# Shaping a nanobody against a TfoX N-terminal domain protein

The starting design was a nanobody modelled against a TfoX N-terminal domain-containing protein from Alphaproteobacteria, with all three CDR loops in contact. Every structure and binding effect here is a computed estimate that experiments would need to confirm.

Target sequence: MKGKWKQSPPELIAAFDAAIAGRPGVERRQMFGCPCAFLKGNMLSGLFQDQMMVRLSEADRAKASLEAAATPFAPGGRPMREYVVLPPEIVADKRKVGAWLKRAIAHVETMPAKKPPKTKDKA

Starting nanobody: QVQLQESGGGLVQPGGSLRLSCAASGDLSIYNQLGWYRQSPGKQRELVATIDGLGITHHVYSVKGRFTISRENAKNAWYLQMNSLKPEDTGVYYCHASLFGLLESWGQGTQVTVSS

Backbone model:
Amino acid sequence: MKGKWKQSPPELIAAFDAAIAGRPGVERRQMFGCPCAFLKGNMLSGLFQDQMMVRLSEADRAKASLEAAATPFAPGGRPMREYVVLPPEIVADKRKVGAWLKRAIAHVETMPAKKPPKTKDKA
Amino acid sequence: QVQLQESGGGLVQPGGSLRLSCAASGDLSIYNQLGWYRQSPGKQRELVATIDGLGITHHVYSVKGRFTISRENAKNAWYLQMNSLKPEDTGVYYCHASLFGLLESWGQGTQVTVSS
């Protein structure tokens, strides 16, 4: 069915929220209908439809591909730079998804802080 | 890639109405934000309204109550209904789609002129 956007499943949202909970400095936000996690104003992870993506260094993206069967996050064949999709079996395993989130956090911690976008002034 | 084309612009008197349409040449489900921006002469392009993948809309304060964004997934299109138009609404209107503010697509723009 072309053009149909799907909401993330409740179980995926719950797994995401559990995985990011209690991590110092990590803020949960809703961006354009999608649950996301930010650190110092930089996005580190988010949900898009049935997928969970994480933002990783180049070296960690290579490891994620080899060790976790992660794939580029490439909606419509257009890769979103630095982001990979974690397979469902990784997301369902709290220890494994947590390890990849730790790597995403470490990557994003190397970036300059950003001010968050003003959500109330935007449509 | 996804190409966007605006239509429905034109010249209208103050208090009049226009309906802008944005037609997409590809799969809109790859975006989580669809929107309309405008640019008045000598000013920067500014947001007018957005609609997200869940259908939740946002309108900037200056147009709230007068403009309504909507989408029609079956036609791979979205719209801006503009009522009670004022001269300060004059500008080039662009449709816009993005994923998290990235992977953006822009239309070429359609002129809206509100003058007596």

Numbering runs sequentially along each chain rather than by an antibody scheme. In CDR3, Leu99 and Phe100 sat on a hydrophobic patch that included the target's Met31, Cys34, Phe48, Met53 and Met80. CDR1 reached the target's N-terminus, and CDR2 lay beside the target's Phe32 and Gly33. Each candidate was built from and compared with the parent sequence, the best design up to that point.

## CDR1 and the target's N-terminus

The first candidate combined p.Ser29Ala, p.Tyr31Thr and p.Leu54Arg. Ser29 had touched the target's Gly3 and Gln49, Tyr31 had grazed Trp5, Phe48 and Arg78, and Leu54 had rested on Gln7 and Gly33. Predicted affinity was far lower, and no reliable pose emerged to explain why.

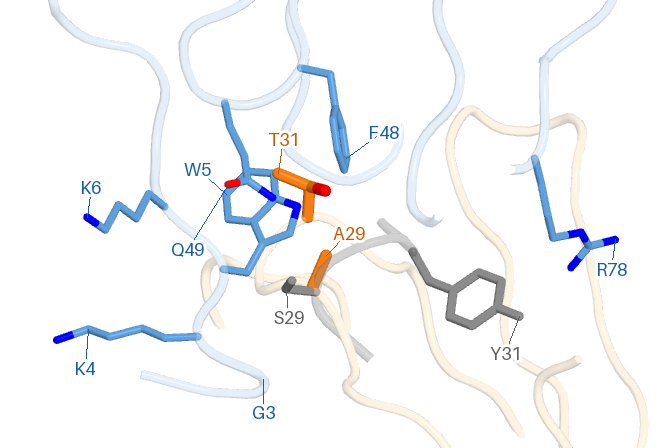
p.Ser29Ala and p.Tyr31Thr overlaid on the parent's pose near target Gly3, Trp5 and Phe48, with old side chains gray, new ones orange and target residues blue. The close-ups each come from a single predicted structure, whose polar contacts are dashed; only those that persist from model to model count as bonds in the text.

Next, p.Ser29Arg and p.Leu54Thr revisited two of those sites, alongside p.His59Gly at a position without steady contact. Predicted affinity was essentially unchanged. Arg29 hydrogen-bonded to the target's Met1 backbone and lay along Lys2 to Lys4, but repulsion from nearby Lys6 may have offset those gains.

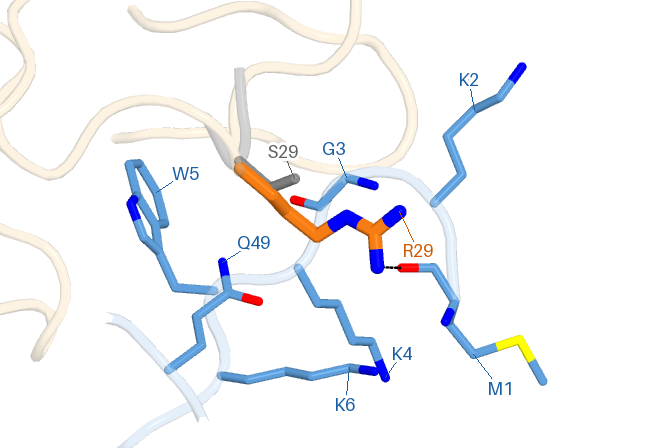
p.Ser29Arg beside target Met1 to Lys6 and Gln49.

## CDR3 and the outlying positions

Phe100 filled the target's hydrophobic patch, Leu103 lay against its Arg78 and Met80, and His58 made no lasting contact. With p.His58Val, p.Phe100Ile and p.Leu103Glu, the design was far inferior by the score and had no dependable pose. Losing the broad aromatic ring was a plausible cause, though it was not tested alone.

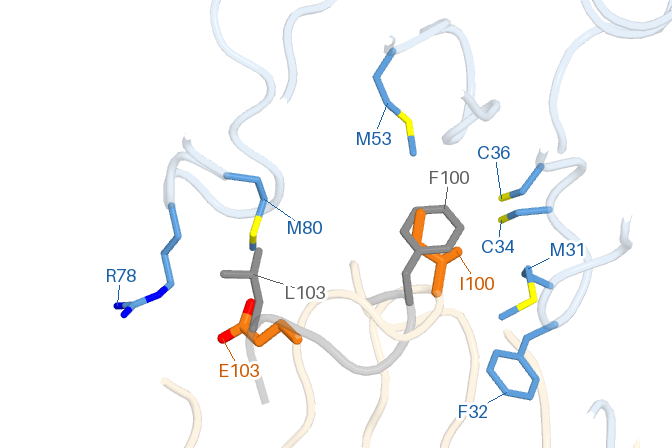
p.Phe100Ile and p.Leu103Glu with target Met31, Cys34, Met53, Arg78 and Met80.

The pair p.Ser29Phe and p.His58Lys changed the serine beside the target's Gly3 and that same free histidine. Predicted affinity was lower. Phe29 added the target's Lys4 and Lys58 reached Asp121, while the binder's Phe100 lost its contact with target Met80. The new peripheral contacts may not have made up for that central one.

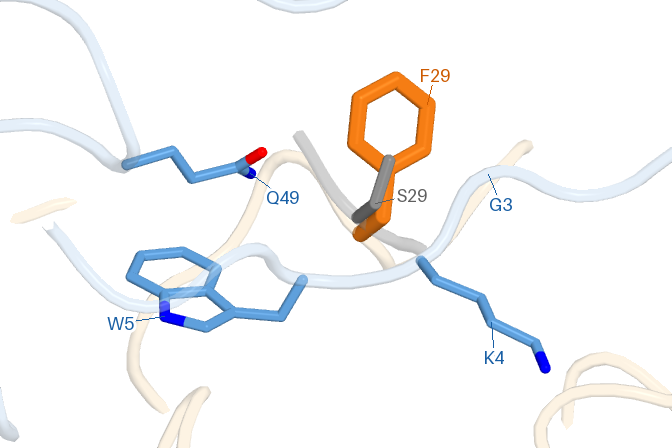
p.Ser29Phe near target Gly3, Lys4, Trp5 and Gln49.

Another candidate carried p.Gly53Pro, where glycine had brushed the target's Trp5 and Phe32, and p.Leu103Asp, where leucine had met Arg78 and Met80. It was superior by the score and became the parent sequence. Pro53 packed against the target's Trp5, and Asp103 formed a salt bridge with Arg78. Proline can stiffen a loop, and a carboxylate complements arginine, so either could have helped.

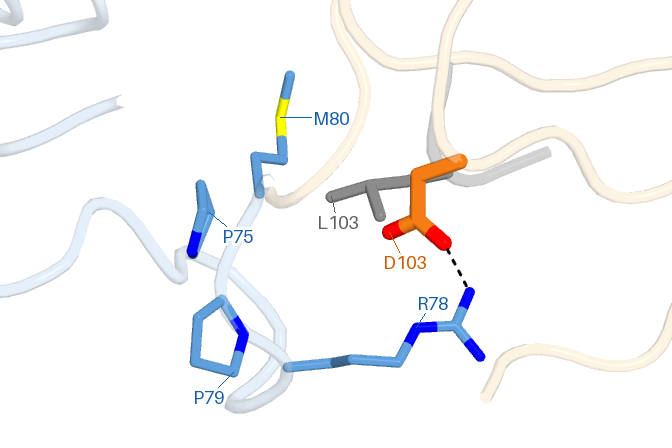
p.Leu103Asp beside target Pro75, Arg78 and Met80.

Then p.Leu99Tyr and p.Asp103Trp replaced a leucine nestled among the target's Phe48, Phe73, Pro75 and Met80, and the aspartate paired with Arg78. Predicted affinity fell sharply, leaving no credible pose. Tryptophan could not keep the salt bridge, and two large rings may have crowded the site.

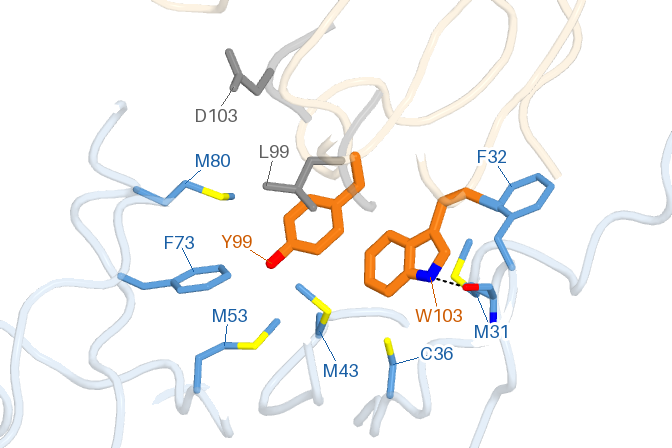
p.Leu99Tyr and p.Asp103Trp with target Met31, Phe32, Phe73 and Met80.

Leu54 rested on the target's Gln7 and Gly33, and Leu102 on Met80, before p.Leu54Gln and p.Leu102Ile. This candidate was far inferior by the score. The pose shifted, Gln54 only skimmed its neighbours, and the binder's Asp27 lost its hydrogen bond to the target's Gly3. Ile102 still touched Met80, and the local changes did little to explain so large a drop.

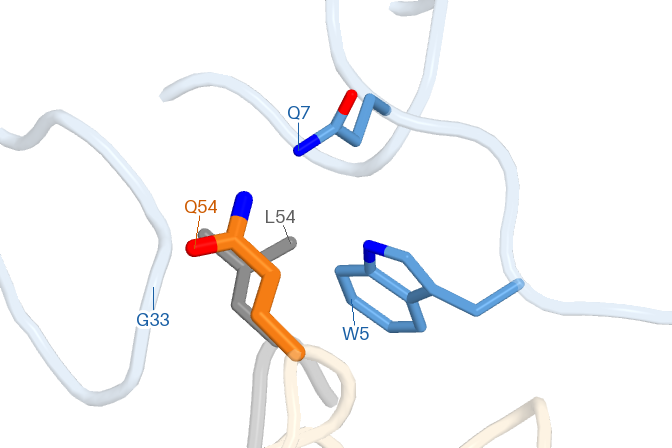
p.Leu54Gln near target Trp5, Gln7 and Gly33.

With p.Asp27Gln and p.Phe100Leu, the substitutions fell on that Gly3 hydrogen bond and on the ring in the patch. Predicted affinity was lower. The binder shifted and Gln27 made no steady contact. Leu100 kept the target's Cys34, Phe48 and Met53 but lost Met31, Cys36 and Met43, suggesting that leucine was too small to span the patch.

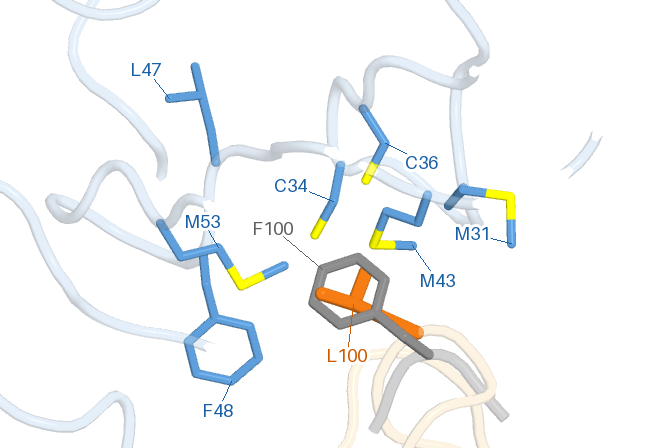
p.Phe100Leu among target Met31, Cys34, Cys36, Met43, Phe48 and Met53.

## Around the target's Phe32 and Met80

The binder's Asn32 sat against the target's Trp5, Phe32 and Cys34, with Pro53 on Trp5 and Leu102 on Met80. Introducing p.Asn32Leu, p.Pro53Leu and p.Leu102Phe gave far lower predicted affinity and no trustworthy pose. Extra hydrophobic bulk may have disturbed a close fit.

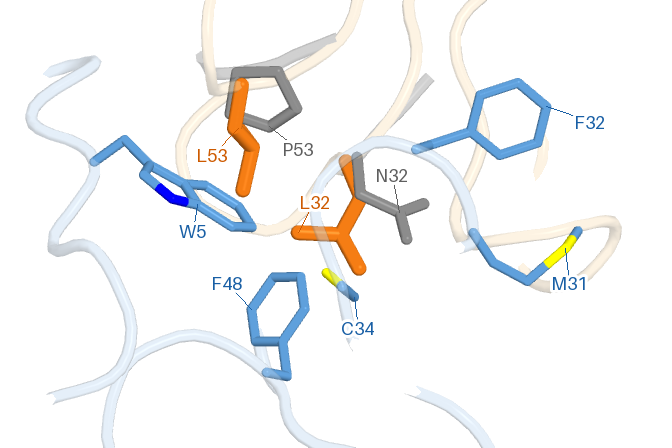
p.Asn32Leu and p.Pro53Leu overlaid on the parent's pose near target Trp5, Phe32 and Cys34.

The substitutions p.Asn32Tyr and p.Asp52Lys changed that asparagine and an aspartate that touched the target's Phe32 and hydrogen-bonded to its Gly33 backbone. By the score, the result was far inferior, with no settled pose. Both new side chains were longer, and lysine reversed the charge, probably a poor match for this close approach to the target.

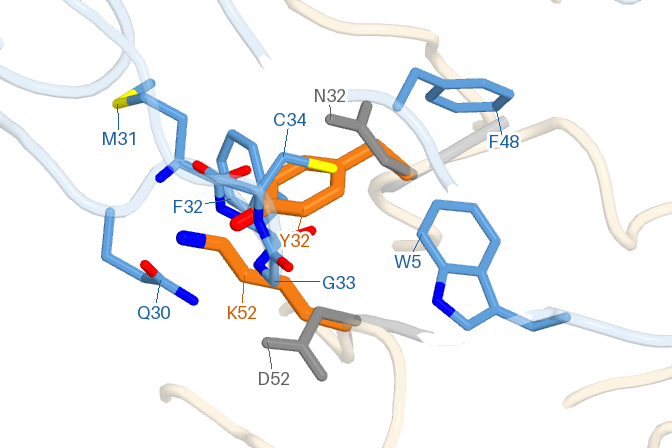
p.Asn32Tyr and p.Asp52Lys overlaid on the parent's pose near target Met31 to Cys34.

Next came p.Ser29Met, beside the target's Gly3, and p.Leu99Phe, between its Phe48 and Phe73. Predicted affinity was much lower, and the pose was uncertain. Both rings tried at position 99 had now accompanied steep losses, hinting that the space suited leucine better.

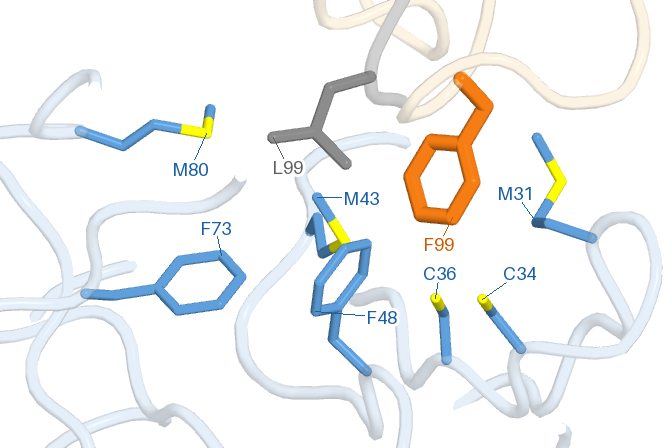
p.Leu99Phe near target Phe48, Phe73 and Met80.

The pair p.Asn32Ala and p.Leu102Val shortened the side chains on the target's Phe32 and Met80, respectively. It proved far inferior by the score and yielded no reliable complex. Since larger replacements had also fared poorly, asparagine's particular shape and polarity may have mattered at position 32.

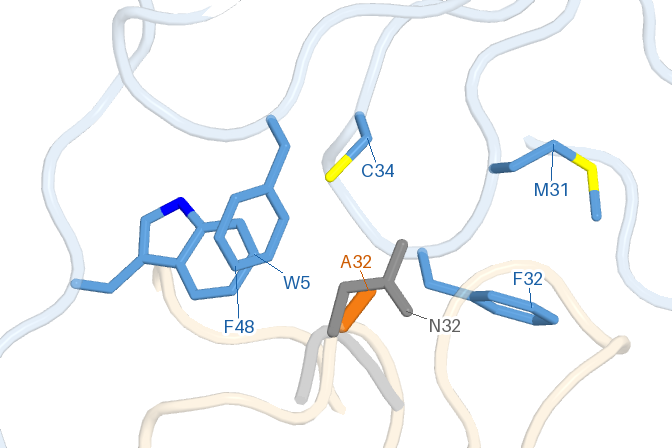
p.Asn32Ala near target Trp5, Met31, Phe32 and Cys34.

In p.Asp52Asn and p.Leu102Met, the residues facing the target's Phe32–Gly33 and Met80 were exchanged for similarly sized ones. Predicted affinity held about level, and the parent sequence stayed. Asn52 kept Phe32 but lost the Gly33 hydrogen bond, while Met102 kept Met80. That bond was apparently dispensable in this combination.

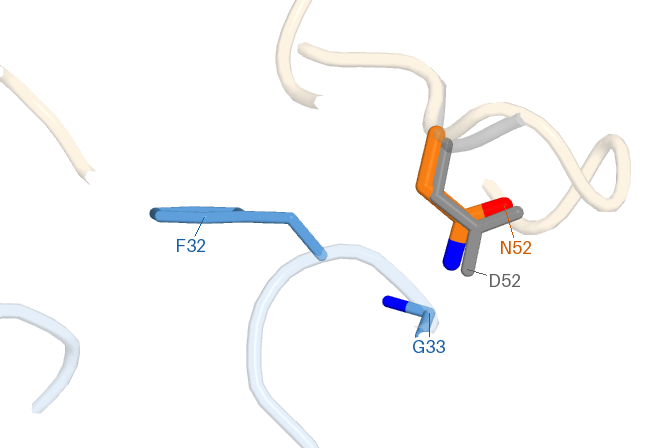
p.Asp52Asn beside target Phe32 and Gly33.

A further candidate joined p.Tyr31Leu, at a light contact with the target's Trp5 and Phe48, to p.Phe100Leu in the patch and p.Leu102Phe on Met80. Predicted affinity dropped steeply, without a convincing pose. A ring at position 102 apparently could not stand in for the one at 100, although the third substitution clouded that reading.

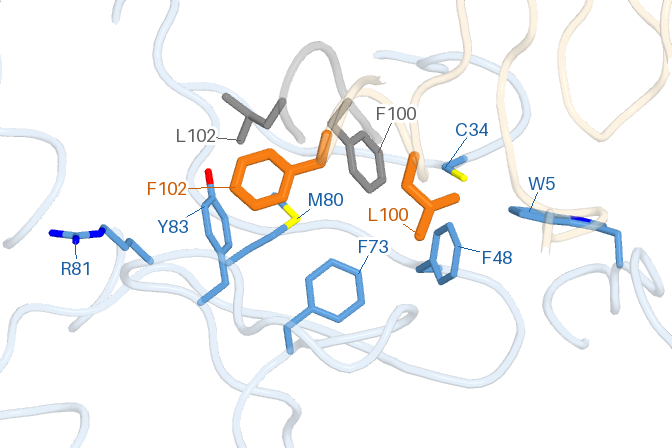
p.Phe100Leu and p.Leu102Phe overlaid on the parent's pose near target Cys34, Phe48, Met80 and Tyr83.

The trio p.Tyr31Phe, p.Asn32Gly and p.Leu102Met altered the residues by the target's Trp5, Phe32 and Met80, respectively. It was far inferior by the score, and its placement was unresolved. Met102 had been tolerated earlier, so suspicion fell on CDR1, which lost both a hydroxyl and the asparagine side chain.

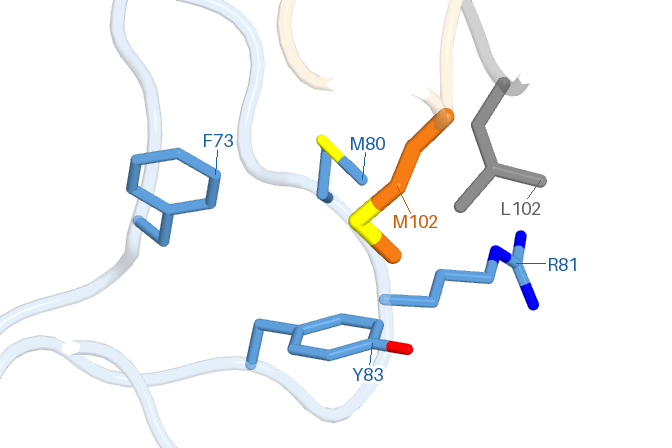
p.Leu102Met overlaid on the parent's pose near target Phe73, Met80 and Tyr83.

## The rim and the edges of the patch

p.Ser29Phe returned at the site beside the target's Gly3, now with p.Gln33Arg, where glutamine had touched Phe32. Predicted affinity was higher, and both entered the parent sequence. Phe29 covered the target's Gly3, Lys4 and Trp5 and kept its backbone hydrogen bond to Gln49. Arg33 retained Phe32 and added a salt bridge to the target's Asp121. Given the earlier loss with Phe29, any benefit from that ring seemed to depend on the surrounding sequence.

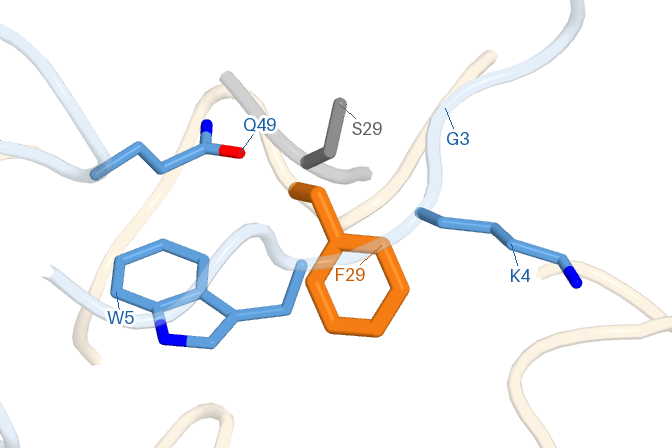
p.Ser29Phe with target Gly3, Lys4, Trp5 and Gln49.

By then, Asp27 only brushed the target's Gly3, and Leu54 only skimmed Trp5, Gln7 and Gly33. After p.Asp27Leu and p.Leu54Thr, predicted affinity was far lower and no firm pose remained. Such faint contacts did not account for the loss.

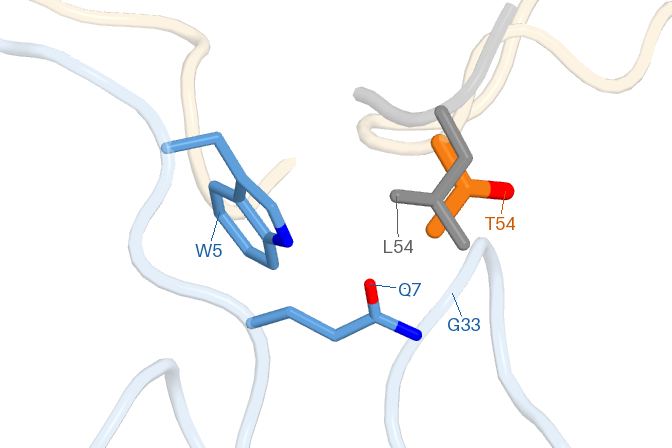
p.Leu54Thr overlaid on the parent's pose near target Trp5, Gln7 and Gly33.

The combination p.Leu28Ile, p.Leu54Gly and p.Gly101Glu changed that skimming leucine and two residues without steady contacts. Superior by the score, it became the parent sequence. Glu101 packed on the target's Met31 and formed a salt bridge with Lys114, while Ile28 and Gly54 made no lasting contact. The binder's Leu102 gained target Met43 and Phe73, though Arg33 lost its bridge to Asp121. The new charge pair and fuller CDR3 packing were plausible contributors, but no substitution was isolated.

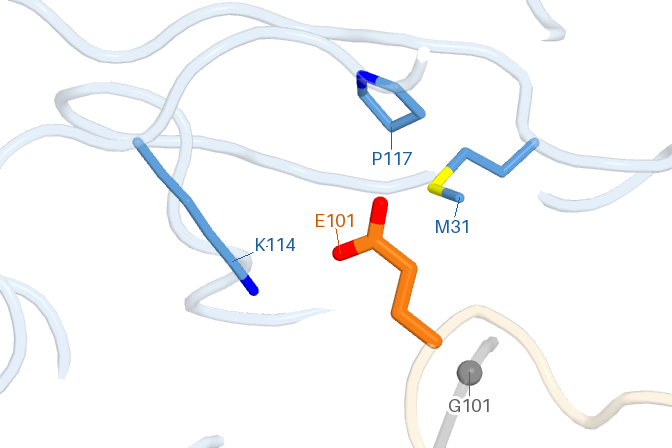
p.Gly101Glu near target Met31, Lys114 and Pro117.

The substitutions p.Asp52His, p.Pro53Phe and p.Phe100Tyr enlarged the residues on the target's Phe32, Trp5 and hydrophobic patch, respectively. Predicted affinity was lower. His52 reached the target's Ala123, Phe53 spread from Trp5 to Gln49, and Tyr100 hydrogen-bonded to the backbones of Pro35 and Leu47. However, Tyr100 and the binder's Asn32 both lost target Phe48, and Asn32 lost a hydrogen bond to the Met31 backbone. The added contacts may have come at the expense of the central fit.

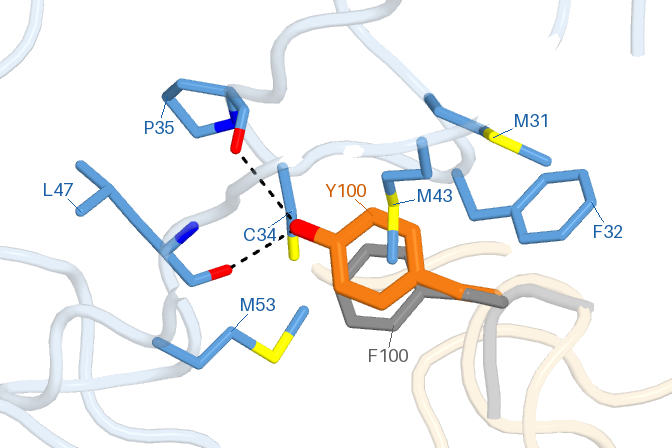
p.Phe100Tyr among target Met31, Cys34, Pro35, Leu47 and Met53.

## The interface as a whole

The best design carried p.Leu28Ile, p.Ser29Phe, p.Gln33Arg, p.Gly53Pro, p.Leu54Gly, p.Gly101Glu and p.Leu103Asp. Its predicted affinity was far higher than the starting design's, and its interface was modelled with confidence.

Best design: QVQLQESGGGLVQPGGSLRLSCAASGDIFIYNRLGWYRQSPGKQRELVATIDPGGITHHVYSVKGRFTISRENAKNAWYLQMNSLKPEDTGVYYCHASLFELDESWGQGTQVTVSS

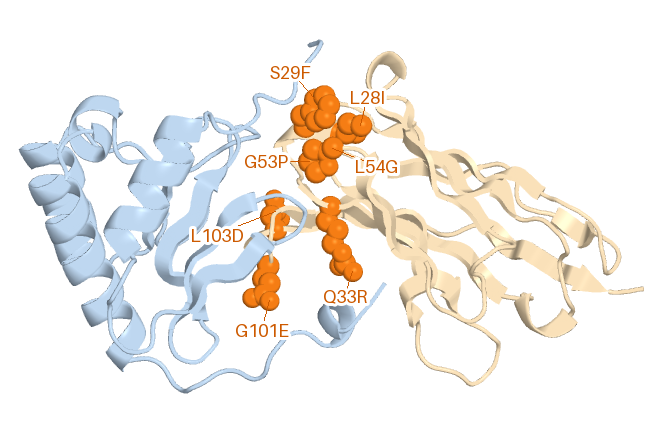
The final complex, with the target pale blue, the binder pale orange and side chains that differ from the start as orange spheres.

The predictions favored a hydrophobic CDR3 core with acidic residues at its edges. In the binder, that meant Phe100 across the target's methionine- and cysteine-rich patch, Leu99 against Phe48 and Phe73, and leucine or possibly methionine at 102 against Met80. Glu101 and Asp103 complemented the target's Lys114 and Arg78.

Around that core, the models favored Asn32 by the target's Met31 backbone and Phe32, a compact aspartate or asparagine at 52, and Pro53 against Trp5. Phe29 along the target's N-terminus and Arg33 on its Phe32 suited the best design, though they arrived together.

The predictions argued against rings at binder position 99, aliphatic replacements for Phe100, β-branched or aromatic residues at 102, bulk at 52 and 53, and replacing Asp27, Tyr31 or Asn32. Because every candidate combined substitutions, these preferences remain inferences. Overall, the models favored preserving the central fit over adding contacts at the rim.